The binder covers a patch of an Asp23/Gls24 family envelope stress response protein where a helix, a strand and a loop come together. The helix offers small hydrophobic side chains and arginines, the strand an exposed backbone edge, and the loop a tyrosine.

The target sequence, which may be one domain of the protein: MRAVPAEGLAPAAHRGVLQIGGRVVEKIAARAAREATTEVAPDTVLRAPKAGATMHHDHATVNLDVDVPYPGPVVEIARTIRQRVRADVEYLTGMPVVRVDVTVARLTRGGHGKRRVQ

The starting binder, a nanobody: QVQLQESGGGLVQAGGSLRVSCAASGRTSSIAITAWFRQAPGKEREFLAAMTSEGDKIYGDSVRGRFTISRDYAKNSVDLQLDGLRPEDTAVYYCAAMERVSDDFPPSEFDYWGQGTQVTVSS

Here is the predicted structure of the unmutated complex.
Amino acid sequence: MRAVPAEGLAPAAHRGVLQIGGRVVEKIAARAAREATTEVAPDTVLRAPKAGATMHHDHATVNLDVDVPYPGPVVEIARTIRQRVRADVEYLTGMPVVRVDVTVARLTRGGHGKRRVQ
Amino acid sequence: QVQLQESGGGLVQAGGSLRVSCAASGRTSSIAITAWFRQAPGKEREFLAAMTSEGDKIYGDSVRGRFTISRDYAKNSVDLQLDGLRPEDTAVYYCAAMERVSDDFPPSEFDYWGQGTQVTVSS
């Protein structure tokens, strides 16, 4: 005679749903922006990017305040930062990012001049 | 071809505010960057701010926190809000546009220019 074991504890003893806070999104965004700016301007000391996030139920909006070396490809750098921040926030948090607003608050002289292939 | 027209200049007391607007007409879908410059008497044109077609904003050093660039969708214009005006802000304010992304924003990179709008700040 074998008794069938009673299994299946209710999952209510586990912690509740993990929520992604705006501070986490801001930290990821600022780090991603710094990594992107370091990649494009390795020889220029830039202030750390600032990031803000507005959290919604099912998505986020990010705003960035960055410094960019000048002269240089400022618009392409802004595009690179936007793409990197969106990708990293979405990958690490699973939160859709529907907009990343980039503001270049300062053009920092002292970067390398860009050479163009003609 | 693109045409640019500035408006909103005028006389204002120190500490006051003005909003200058840049309306574009013609082949506006080709515009990649719209920018504001100013030129005081005896000075070179000075970059103030730019907006890309993607909505990115770029500020020059001289406007730290006092000027704000924006797009006005109701007027279909690129505007520059001038706050905390000082007599040294007295200049002709120019709108400019370019069709291609550039490495920097000297006046020589801009293909189209408006005629300018005078901003005069009294003591």
């Amino acid at each position: 005679m074998r008794a069938v074991p009673a299994e299946g504890l209710a999952p209510a003893a586990h912690r509740g749903v993990l929520q992604i806070g705006g501070r986490v999104v801001e930290k990821i965004a600022a780090r991603a922006a710094r990594e992107a700016t370091t990649e494009v301007a390795p020889d220029t000391v830039l202030r750390a990017p600032k990031a803000g996030a507005t959290m919604h139920h099912d998505h986020a909006t990010v705003n960035l305040d960055v410094d960019v070396p000048y002269p240089g490809p400022v618009v392409e750098i802004a595009r690179t930062i936007r793409q990197r921040v969106r990708a990293d926030v979405e990958y690490l948090t699973g939160m859709p990012v529907v907009r990343v607003d980039v503001t270049v608050a300062r053009l920092t002289r002292g970067g390398h001049g860009k050479r163009r292939v003609q | 071809q693109v045409q640019l027209q500035e408006s909103g200049g005028g006389l204002v007391q120190a500490g006051g505010s003005l909003r200058v607007s840049c309306a574009a007409s013609g082949r506006t879908s080709s515009i990649a960057i719209t920018a504001w410059f100013r030129q005081a008497p005896g000075k070179e044109r000075e970059f103030l701010a730019a907006m890309t077609s993607e909505g990115d904003k770029i500020y020059g050093d001289s406007v730290r926190g006092r000027f704000t660039i924006s797009r006005d969708y109701a007027k279909n214009s690129v505007d520059l809000q001038l706050d905390g005006l000082r007599p040294e802000d007295t200049a002709v304010y120019y709108c400019a546009a370019m069709e291609r992304v550039s490495d920097d924003f000297p006046p020589s990179e801009f293909d189209y220019w408006g005629q300018g709008t005078q901003v005069t700040v009294s003591s």

Residues are numbered sequentially along each chain, without an antibody numbering scheme. Every structure here is computed, and each verdict on binding comes from a prediction about the interface rather than a measurement.

At the start, the nanobody's CDR2 lies against the helix, and its K57 and Y59 make backbone hydrogen bonds to the strand. CDR3 reaches the loop around target Y70. Each trial is compared with the parent sequence, the best design up to that point.

## Trial 1: position 58

I58→V is predicted to be damaging. In CDR2, isoleucine touches the target's V74, V104 and L107. Valine, one carbon shorter, keeps the first two but trades L107 for R106. New polar contacts elsewhere do not make up the difference, suggesting that filling this hydrophobic cluster matters.

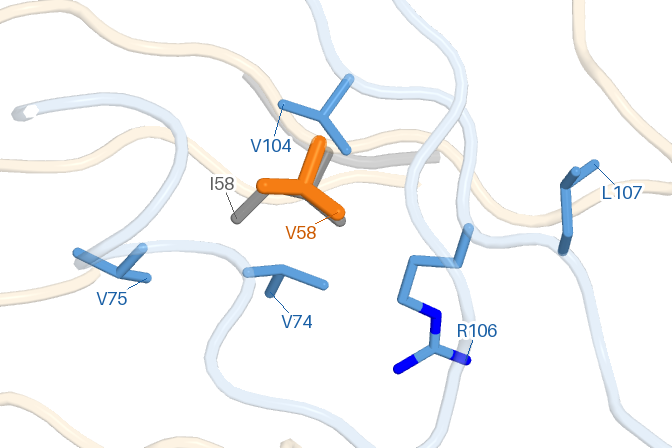
I58→V beside target V74, V104 and L107, with the old side chain gray, the new one orange and target residues blue. In every panel, a dashed line is a polar contact in that particular model; the description keeps to bonds found in a majority of the models.

## Trial 2: positions 103 and 104

D103→L + D104→T is predicted to be tolerated. In CDR3, leucine loses aspartate's backbone hydrogen bond to target G72, but still touches that residue and adds P73. Threonine takes over the contacts with target Y70 and P71. Neither negative charge seems essential, but without a gain the parent sequence stays.

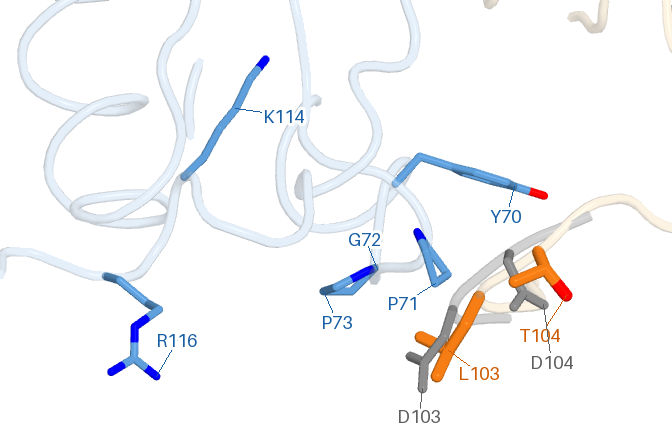
D103→L + D104→T near target Y70, P71, G72 and P73.

## Trial 3: position 59

With Y59→P, the modelled interaction gets weaker. Proline touches target T103 and V104, but tyrosine's backbone hydrogen bond to V104 is gone. Proline has no amide hydrogen to donate, which likely makes it a poor partner for a strand edge.

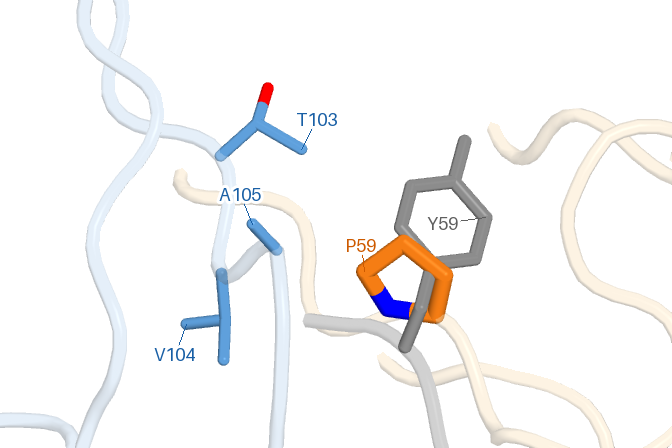
Y59→P beside target T103, V104 and A105.

## Trial 4: positions 102 and 104

S102→T + D104→L leaves the modelled interaction essentially unchanged. Serine only grazes target G72, and threonine finds no lasting partner. Leucine rests against target Y70 and P71 as aspartate does. These CDR3 positions appear permissive, and the pair is not kept.

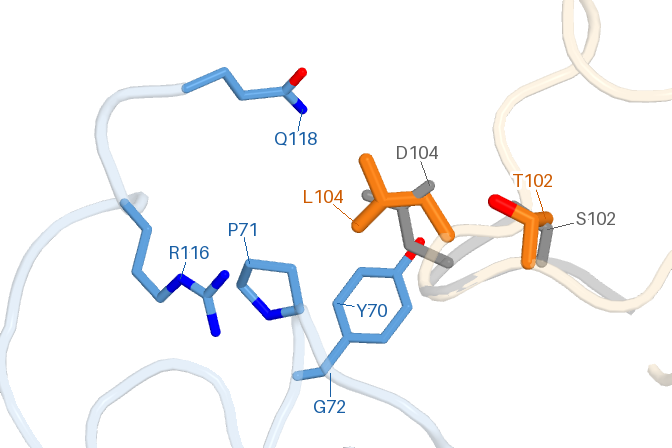
S102→T + D104→L near target Y70, P71 and G72.

## Trial 5: positions 100 and 104

R100→K + D104→I is predicted to be advantageous, and both swaps enter the parent sequence. Neither arginine nor lysine at 100 engages the target consistently, while isoleucine meets the same target Y70 and P71 as aspartate. A hydrophobic side chain could suit those rings, yet leucine brought no gain in trial 4. The contacts don't explain the result, and neither swap can claim it alone.

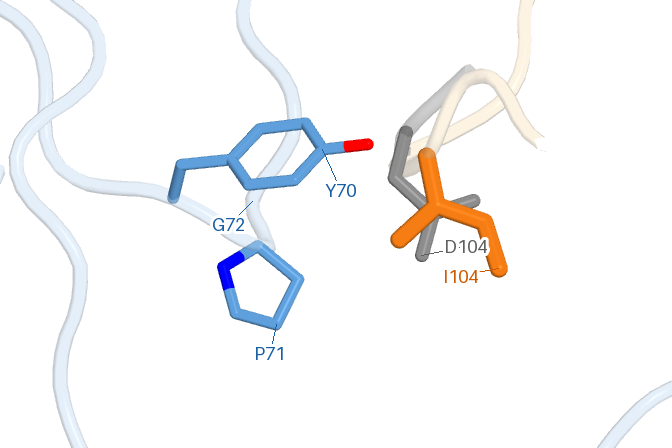
The D104→I swap beside target Y70, P71 and G72.

## Trial 6: positions 52 and 56

After T52→I + D56→G, the modelled interaction is far weaker, and the binder has no reliable placement. In the parent sequence's CDR2, T52 touches target V75, while D56 touches A78 and forms a salt bridge with R82. Isoleucine may crowd the helix, and glycine leaves no side chain to meet it. Either or both could be responsible.

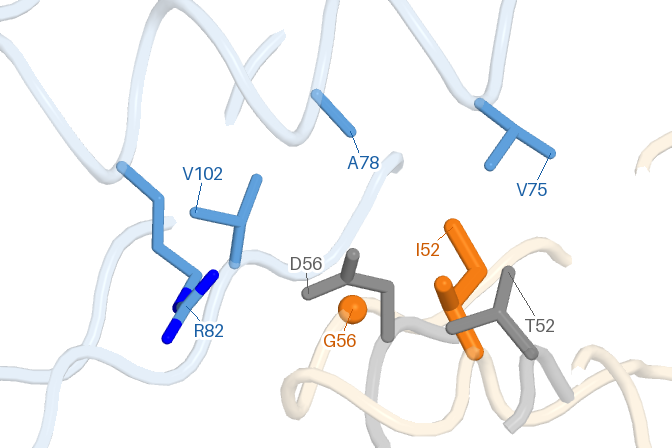
T52→I + D56→G near target V75, A78 and R82.

## Trial 7: position 52

T52→R is predicted to be severely damaging. Compact threonine sits against target V75, but with arginine the binder finds no convincing position. A long, positive side chain plausibly fits badly here, with the target's own R79 and R82 nearby.

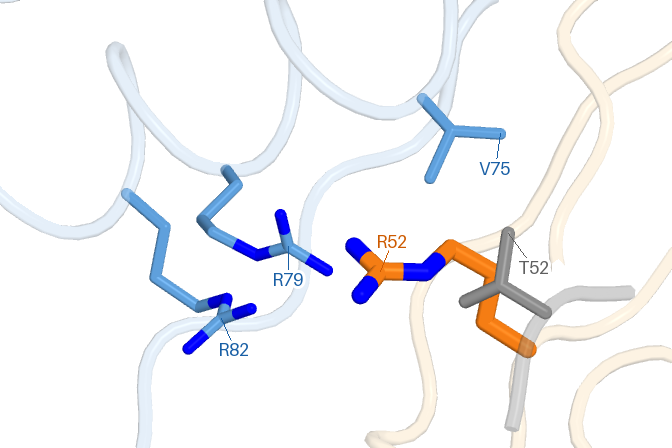
T52→R near target V75, R79 and R82.

## Trial 8: position 103

The modelled interaction weakens with D103→Y. Tyrosine keeps the contacts with target G72 and P73 but loses the backbone hydrogen bond to G72. Leucine lost that bond too in the tolerated pair of trial 2, so the bulky ring may be the greater problem.

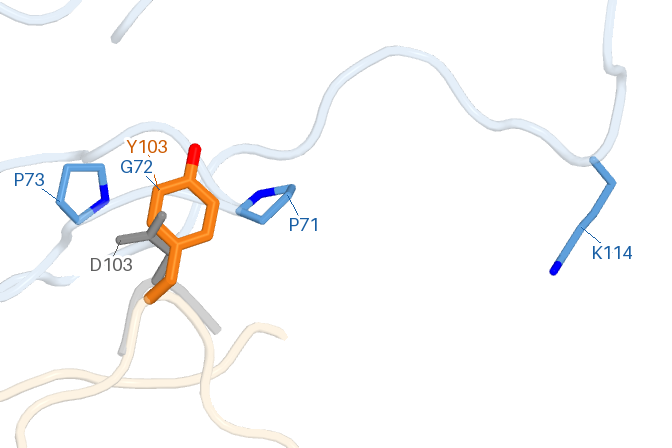
D103→Y beside target P71, G72 and P73.

## Trial 9: position 56

D56→F strengthens the modelled interaction and is carried forward. Aspartate offers a contact with target A78 and a salt bridge to R82. Phenylalanine gives up the bridge but spreads across target V75, A78, R79, R82 and V102. Arginine has a hydrocarbon stem as well as a charged tip, and covering this largely nonpolar surface seems to be worth more than the ion pair.

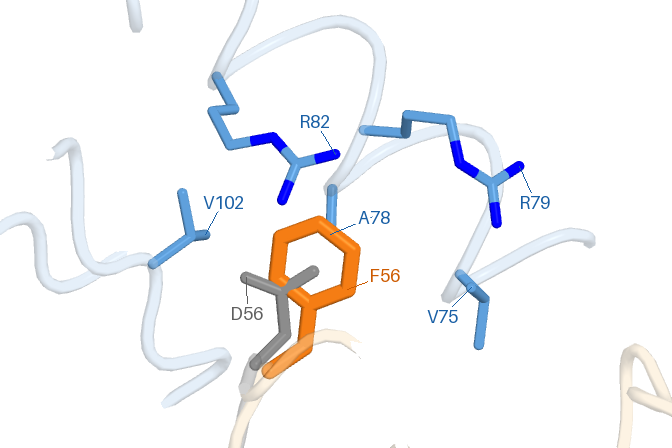
D56→F among target V75, A78, R79, R82 and V102.

## Trial 10: position 58

I58→L is predicted to be damaging. Of isoleucine's target partners, V74, V104 and L107, leucine retains only V104. Elsewhere, binder D61 gains a salt bridge to target R106 and binder F105 reaches L107, without making up the loss. Leucine matches isoleucine in size but branches farther out, so this cluster appears to select for shape as well as length.

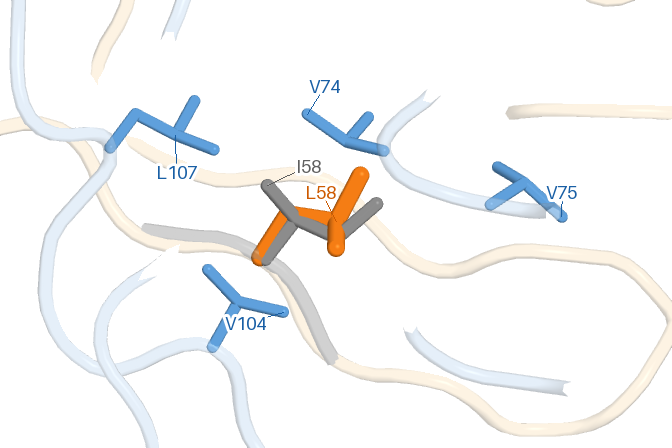
I58→L beside target V74, V104 and L107.

## Trial 11: positions 56 and 110

With F56→D + F110→Y, the modelled interaction loses strength. Aspartate restores the salt bridge to target R82 and still touches A78, but gives up V75, R79 and V102. Position 110, in CDR3, stays out of regular contact either way. The binder also shifts, and among other changes its I58 leaves target L107. Undoing trial 9 is the likely cause, though the tyrosine may contribute.

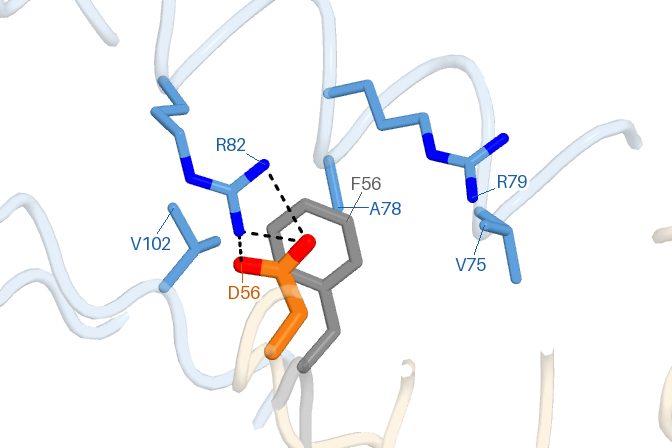
The F56→D swap among target V75, A78, R79, R82 and V102.

## Trial 12: position 103

D103→S is predicted to be tolerated. In the current parent sequence, aspartate touches target G72 and P73, and serine keeps only P73. That contact with G72 appears dispensable, but with nothing gained, aspartate stays.

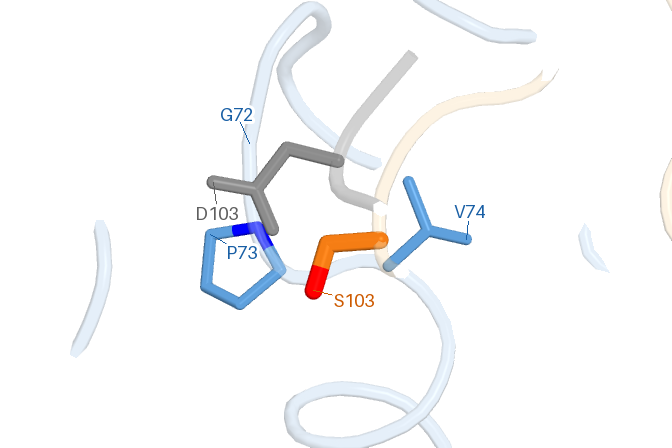
D103→S near target G72, P73 and V74.

## Trial 13: positions 54 and 105

E54→L + F105→R makes the modelled interaction much weaker. In CDR2, glutamate's salt bridges to target R79 and R82 give way to a single backbone hydrogen bond to R82. In CDR3, arginine keeps phenylalanine's contact with target Y70 and adds L107, but loses the backbone hydrogen bond to Y70. Removing the charge pairing and placing a charge by a hydrophobic patch could both hurt, and this trial cannot separate them.

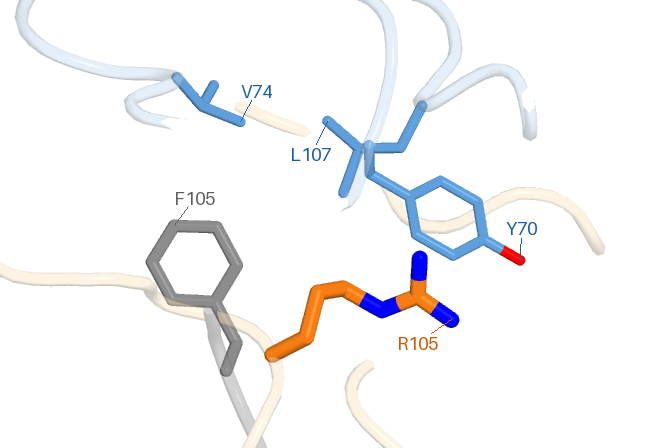
The F105→R swap beside target Y70, V74 and L107.

## Trial 14: position 105

F105→I is predicted to be advantageous and joins the parent sequence. Like arginine, isoleucine touches target Y70 and L107 and loses phenylalanine's backbone hydrogen bond, so that loss alone is unlikely to explain trial 13. Binder D103 moves from target G72 and P73 to hydrogen-bond with Y70, while binder Y59 loses touch with A105. The gain may come from the nonpolar fit, the rearranged CDR3, or both.

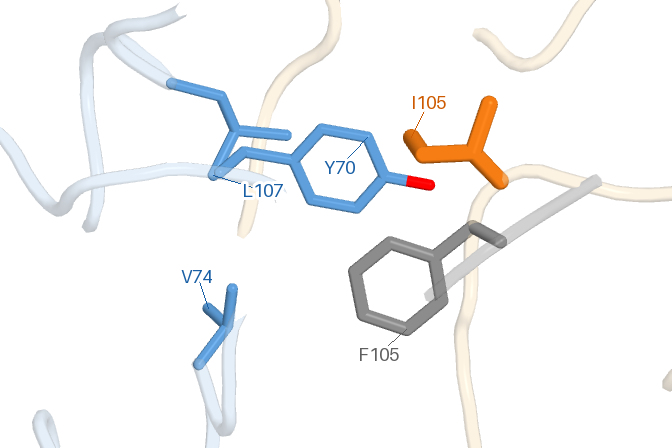
F105→I beside target Y70, V74 and L107.

## Trial 15: position 101

V101→F yields a weaker modelled interaction. Both side chains touch target V75 from CDR3, and binder Y59 even regains target A105. The contacts offer no clear explanation, though the larger ring may be awkward to accommodate.

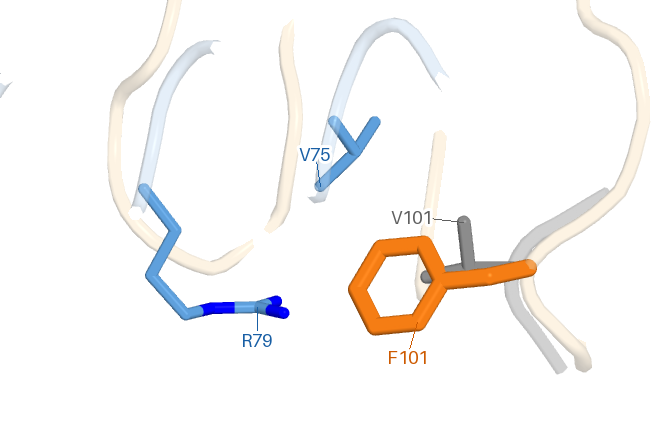
V101→F near target V75 and R79.

## Trial 16: position 56

F56→L is predicted to be tolerated. Leucine holds on to target A78, R79 and V102 while letting go of V75 and R82. This suggests that hydrophobic bulk matters more here than aromaticity. The parent sequence keeps its phenylalanine.

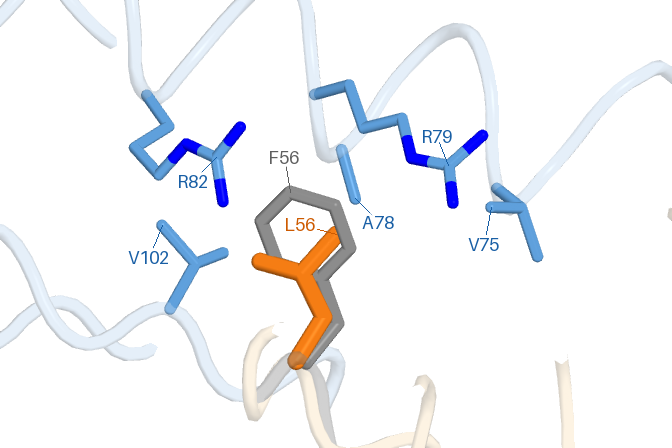
F56→L among target V75, A78, R79, R82 and V102.

## What this target wants

The best design carries D56→F + R100→K + D104→I + F105→I. Its interface is modelled with confidence, and its predicted interaction is far stronger than the starting nanobody's.

Its sequence: QVQLQESGGGLVQAGGSLRVSCAASGRTSSIAITAWFRQAPGKEREFLAAMTSEGFKIYGDSVRGRFTISRDYAKNSVDLQLDGLRPEDTAVYYCAAMEKVSDIIPPSEFDYWGQGTQVTVSS

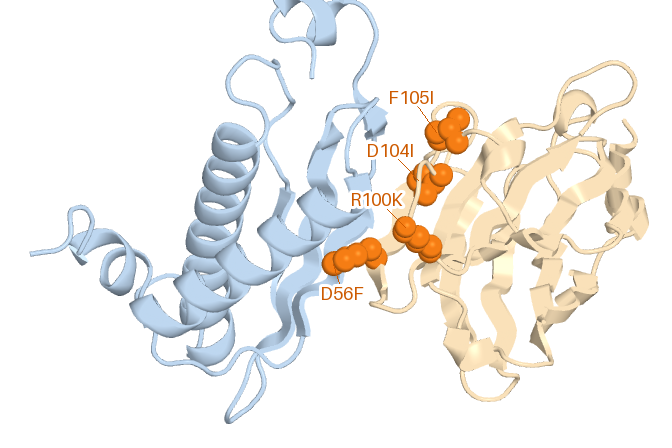
The final complex, with the target pale blue, the binder pale orange and side chains that differ from the start as orange spheres.

The predictions favor an interface anchored by CDR2. Binder position 56 suits a sizeable hydrophobic side chain, phenylalanine or leucine, over target A78, R79 and V102. Position 58 prefers isoleucine to valine or leucine for spanning target V74, V104 and L107, and positions 57 and 59 need backbones able to pair with the strand. Compact T52 against target V75 looks worth keeping, as does acidic E54 facing R79 and R82, although E54 is never changed alone.

In CDR3, the predictions favor isoleucine at 105, between target Y70 and L107, and valine at 101. Positions 103 and 104 allow more variety, and K100 and I104 are supported only as a pair. The swaps to avoid are arginine at 52, proline at 59 and large aromatic rings at 101 or 103, along with the combinations T52→I + D56→G and E54→L + F105→R.